User: The target is a DUF3135 domain-containing protein from Pseudoalteromonas, possibly just one domain.

Target sequence: MLVADYIETALNVAKKFELLRNPLLQELYLRRTHHEIMNKMCDPLIHNAIRKQCLEQLYKPLLALKRFYKVHNNTAQFLILEREARILSHEFNPF

Starting nanobody: DVQLVESGGGLVQPGGSLRLSCAASGFTLSSYNMGWFRQAPGKEREFIGAIIRGSSSTYYEVSEKGRFTISRDNSKNTLYLQMNSLRPEDTAVYYCAAGWGIYTPDYYQYWGQGTLVTVSS

A model of the two together, with the target as the first chain:
């Protein structure tokens, strides 16, 4: 709920930079969204219910990053982020 | 106060070995993922390897191909990077970092000041 609202808002900001043809800021906001969700999921000081939401919603910023890096011919960068998310999700699974 | 201090850098000949240390204070090193990065002059900071808290699984940049080994000594609250078969292109400032990341510097909250490694005849 709260996590999903944050992601929607953050991805809308990245969409604005896409419409303005500013790929540097678009990438920055997409990566920031992803990193914030990953940090919360991995942080044992965060309430477990929030960590579970982060894990469940993580695919949204990842899909946005996948599309961004595909369009900008940098799929290798996405694969690094995807692999990291998979490993960290396994190592820090809140369930 | 959280602090990471790298040491052990210096001049070494090609083919040589060097062991870097990263002393942590103000936190328990084993409570974080720990990583090693380096930055050569005029280049972006690059990932070398990381060790995960809990499981102690290690992850390395593929191009390093077993030349570098990360280890941790929890009794000394210290992280190590053993570097073997050094080449001139390994010349860089080496940084340790602590956080929740593996490959991505953005996930590391704490960084040391760096220690210079020069590989040259």

How does the nanobody sit on it?

Reply: Every structure and effect on binding here comes from a computational model, not from measurement. Numbering is sequential along each chain.

The site is mostly helical. In the binder's CDR3, I102, Y103 and T104 make backbone hydrogen bonds to target E84, with I102 and Y103 lying against target I87. Binder D106 forms a salt bridge with target R31, Y107 hydrogen-bonds to target H34, and W100 rests on target C42. CDR1 and CDR2 meet target I87, E91 and F92.

User: What happens in the first round, with R53L?

Reply: Predicted affinity is lower. Binder R53, in CDR2, lies against target F92. Leucine might seem a natural partner for that ring, but the mutant cannot be placed reliably, so contacts offer no explanation.

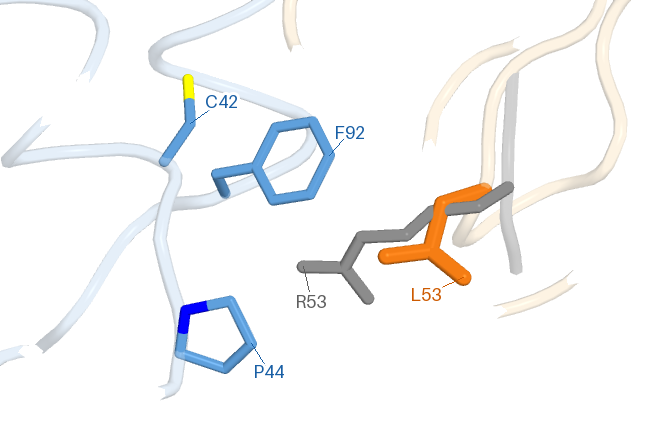
R53L near target C42, P44 and F92, with the old side chain gray, the new one orange and target residues blue. The close-ups each come from a single predicted structure, whose polar contacts are dashed; the text follows the consensus of the predictions, so the two can differ.

User: And I52H/W100F?

Reply: The pair is predicted to diminish binding. Originally, I52 touches target E91 and W100 touches target C42. The mutant has no dependable pose, and either mutation could be responsible. The starting design remains the parent sequence.

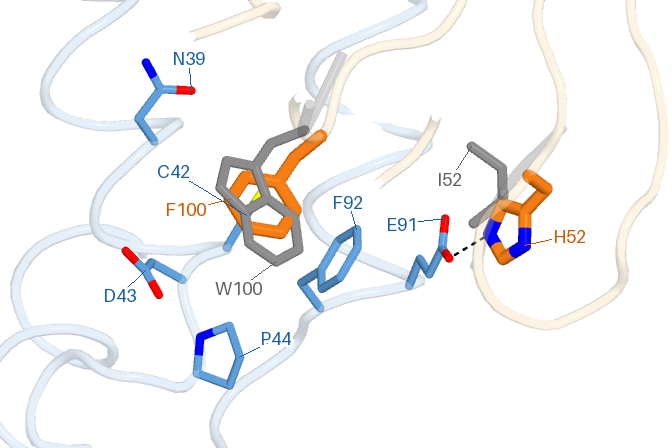
W100F and I52H with target N39, C42, D43, P44, E91 and F92.

User: What about W100M/Y103F?

Reply: The modelled interface improves, and this becomes the parent sequence. M100 meets target N39 instead of C42. F103 gives up tyrosine's hydrogen bond to target R83 but still covers I80, R83, E84 and I87. The hydroxyl therefore looks dispensable, though neither mutation can be credited alone.

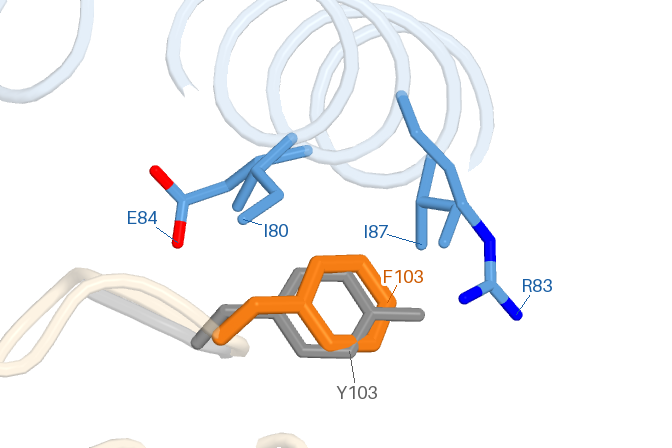
Y103F with target I80, R83, E84 and I87.

User: How does Y107F fare?

Reply: It is predicted to boost binding and is carried forward. Removing the hydroxyl ends hydrogen bonds to target H34 and the R31 backbone, while the ring stays against H35 and E84. Perhaps those bonds do not repay the cost of taking a polar group out of water.

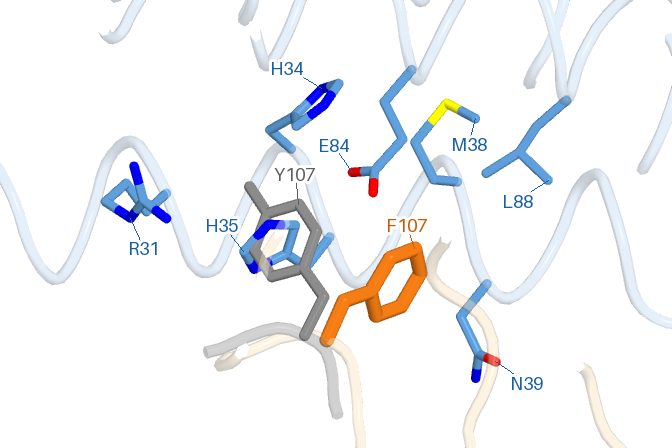
Y107F among target R31, H34, H35, M38 and E84.

User: What does R53S/Y59R/F107L do?

Reply: Predicted affinity is far lower. S53 only grazes target F92, losing arginine's contact with P44 and its hydrogen bond to the C42 backbone. R59 still meets target I87 but lacks tyrosine's bond to E91. L107 keeps target H35 and E84. The thinner CDR2 contact is a plausible cause, but the mutations are not separated.

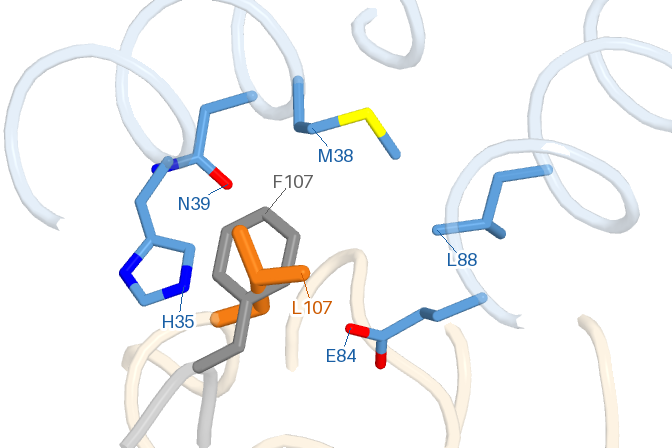
F107L with target H35, M38, N39, E84 and L88.

User: And I102H?

Reply: By the model, this variant is far less likely to bind. I102 nestles against target E84, I87 and L88, whereas histidine yields no trustworthy pose. That patch probably needs a branched, nonpolar side chain more than a flat, polar ring.

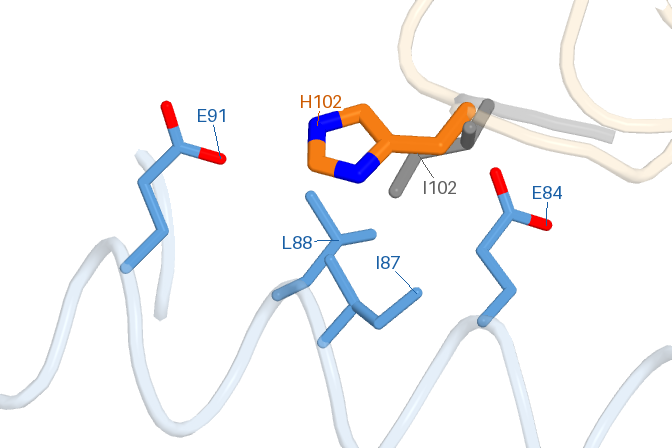
I102H beside target E84, I87, L88 and E91.

User: What comes of F103E?

Reply: The modelled interface deteriorates. E103 forms a salt bridge with target R83, touches I80 and keeps its backbone bond to E84, but the ring's packing along R83, E84 and I87 is gone. A charge pair apparently cannot replace that broad cover.

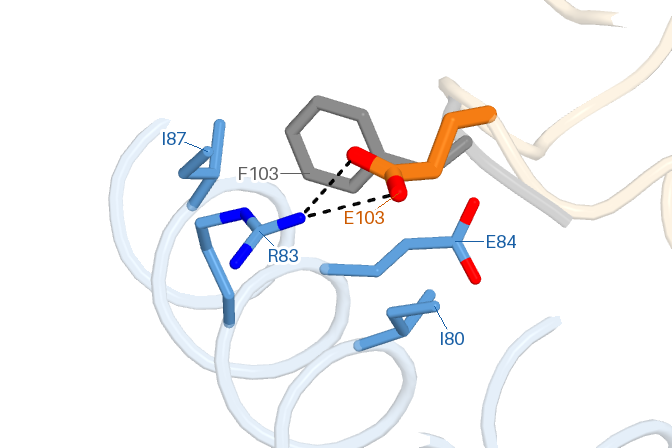
F103E with target I80, R83, E84 and I87.

User: How about I52L/R53K/M100F?

Reply: Predicted affinity is essentially unchanged, so the parent sequence stays. F100 trades target N39 for the C42, D43 and P44 stretch. L52 keeps target E91 but loses F92, and K53 keeps target F92 but loses P44 and the bond to C42. Gains and losses may cancel.

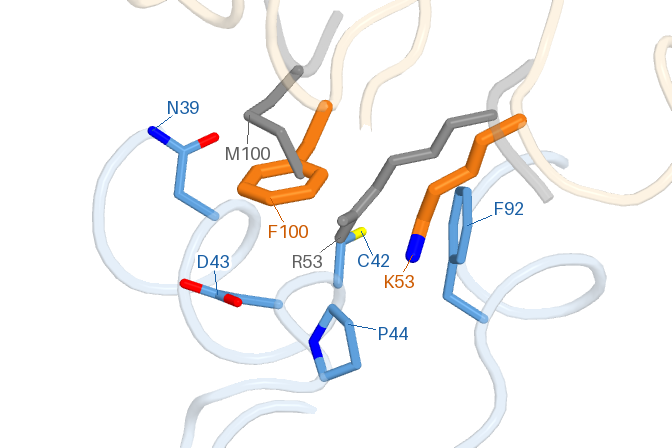
M100F and R53K near target N39, C42, D43, P44 and F92.

User: And I52L/M100F/D106E?

Reply: This combination is predicted to stabilize the complex and becomes the parent sequence. L52 again touches target E91, and F100 covers target C42, D43 and P44. The longer E106 preserves the salt bridge to target R31 and also lies against H35. The advantage over the previous round could come from retaining R53, from E106, or from both.

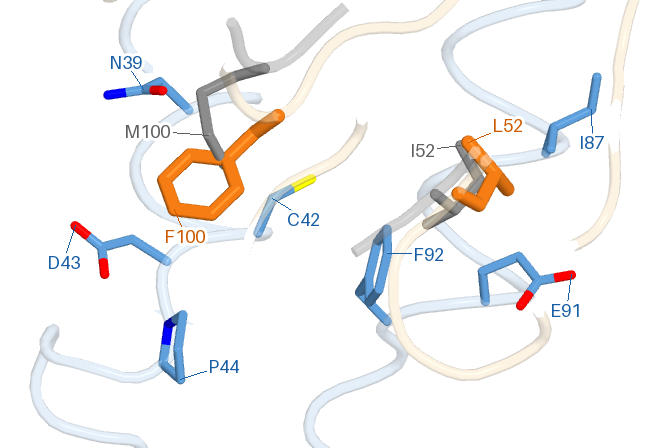
M100F and I52L with target N39, C42, D43, P44, I87, E91 and F92.

User: What happens with L52V/T104S/Q109Y?

Reply: The modelled interface deteriorates sharply. V52 still touches target E91, and Y109 keeps glutamine's hydrogen bond to target N39 while adding packing there. S104 retains the hydrogen bonds to target E84 but no longer packs against it. Threonine's methyl group may matter, although such modest contact changes hardly explain so large a drop.

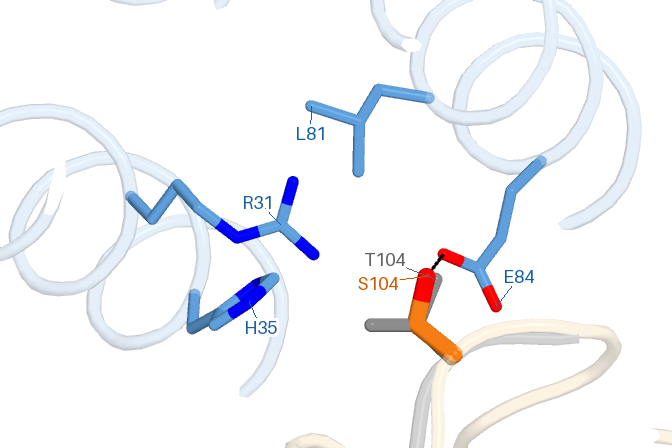
T104S near target R31, H35, L81 and E84.

User: What about S56D?

Reply: Predicted binding holds about level, and the mutation is not kept. Neither serine nor aspartate makes a consistent target contact from this CDR2 position, which probably explains the indifference to charge.

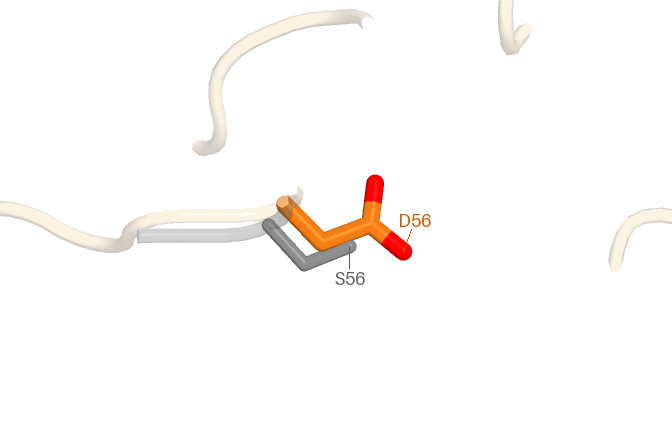
S56D, with no target residue near enough to draw.

User: And Y59V/F100N/F103H?

Reply: Together they are predicted to diminish binding greatly. In the parent sequence, Y59 rests on target I87, F100 on target C42 through P44, and F103 on the helix around target E84. The smaller or more polar replacements give no reliable pose. Lost hydrophobic cover is a reasonable guess, with no single position to blame.

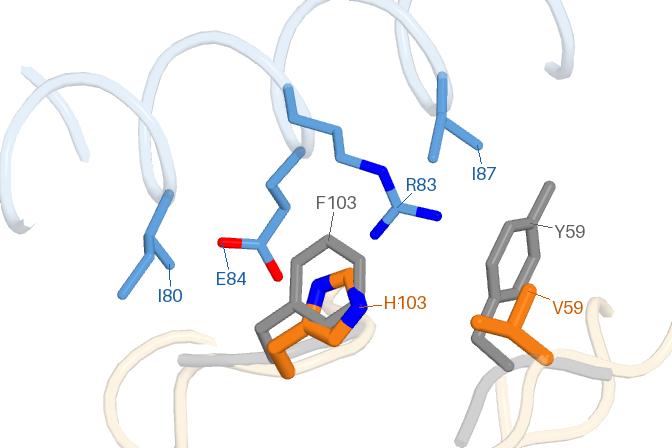
F103H and Y59V with target I80, R83, E84 and I87.

User: How does E106Y turn out?

Reply: Predicted affinity is much lower. Tyrosine still lies against target H35 but cannot form the salt bridge with R31. Elsewhere, binder R53 loses touch with target P44. Since aspartate and glutamate both make that bridge, negative charge seems to be what position 106 needs.

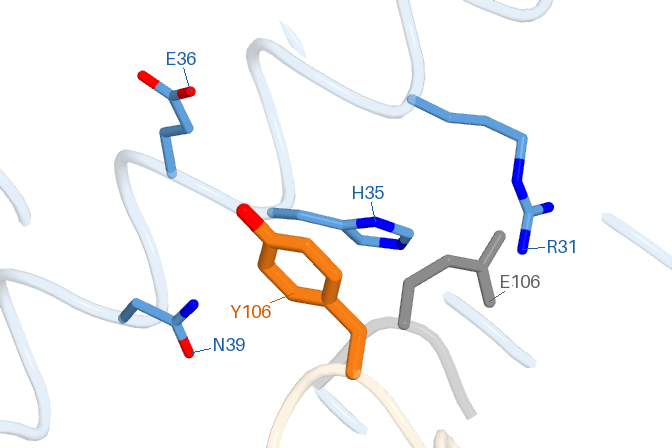
E106Y beside target R31, H35, E36 and N39.

User: What does F107Y do in this background?

Reply: It is predicted to destabilize the complex. Both rings contact target H35, M38 and E84, and tyrosine restores the hydrogen bond to H34. This agrees with the fourth round, suggesting that the hydroxyl costs more here than its bond returns.

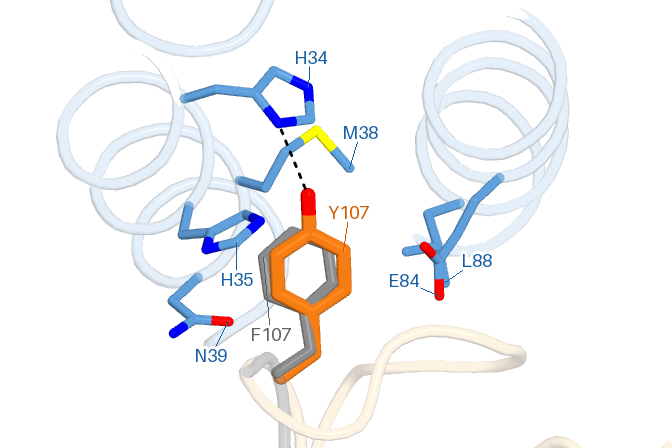
F107Y among target H34, H35, M38, N39, E84 and L88.

User: And R53Y/S57R?

Reply: The model makes this variant much less likely to bind. Y53 keeps arginine's contacts with target P44 and F92 and adds a hydrogen bond to the C42 backbone. R57 forms a salt bridge with target E91, which serine only brushes. These seemingly favorable contacts do not explain the result.

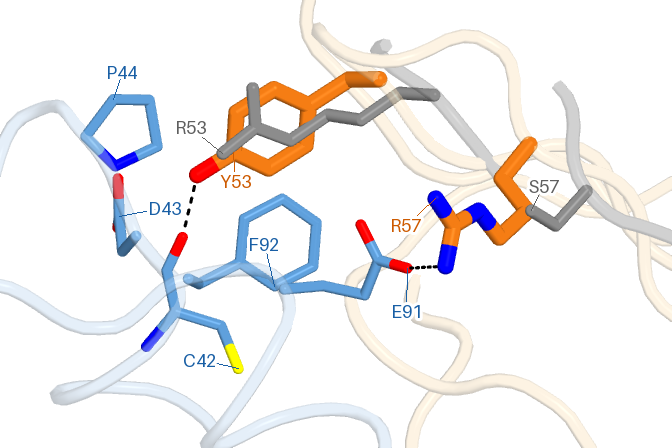
R53Y and S57R with target C42, D43, P44, E91 and F92.

User: What about R53K/Q109E?

Reply: The pair is predicted to destabilize the complex severely. The nanobody adopts a different pose, with K53 pairing with target E36 instead of lying on P44 and F92. E109 loses glutamine's hydrogen bond to target N39 and finds no lasting partner. Either mutation might drive the shift.

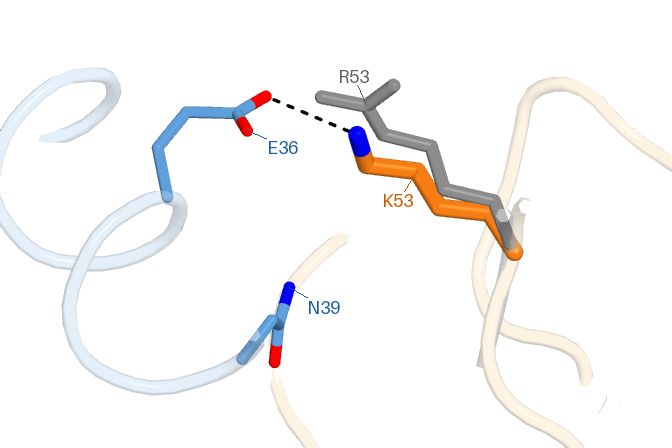
R53K near target E36 and N39, with the old binder laid onto the new pose.

User: Which design comes out best, and what does this target want?

Reply: The best is the ninth round's design, I52L/W100F/Y103F/D106E/Y107F relative to the start. Its predicted affinity is far higher than the starting design's, though the modelled interface is only moderately confident.

Final sequence: DVQLVESGGGLVQPGGSLRLSCAASGFTLSSYNMGWFRQAPGKEREFIGAILRGSSSTYYEVSEKGRFTISRDNSKNTLYLQMNSLRPEDTAVYYCAAGFGIFTPEFYQYWGQGTLVTVSS

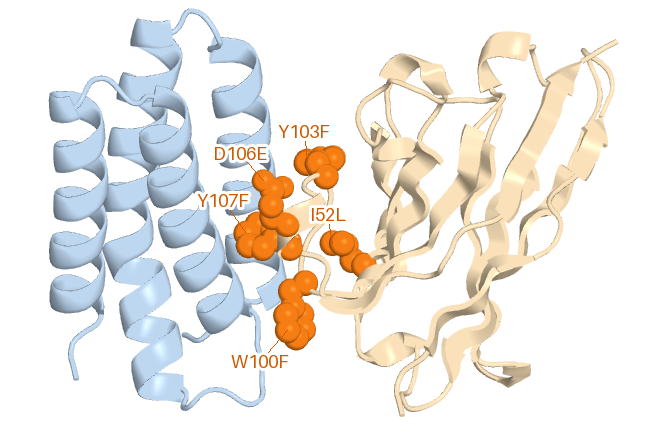
The final complex, with the target pale blue, the binder pale orange and side chains that differ from the start as orange spheres.

The predictions favor a CDR3 that holds target E84 through backbone hydrogen bonds from positions 102 to 104 and surrounds it with nonpolar side chains. Single mutations support isoleucine at 102 against target I87 and L88, an aromatic ring at 103, phenylalanine over tyrosine at 107, and an acid at 106 facing target R31. They also support arginine over leucine at 53, beside target P44 and F92. F100 on target C42 through P44, along with L52, Y59, T104 and Q109, has support only from combined mutations.

The predictions disfavor polar replacements at 102 and 103, losing the charge at 106, and replacing R53, which never accompanies a gain. A new hydrogen bond or salt bridge is not enough to justify a mutation, especially when it costs hydrophobic packing.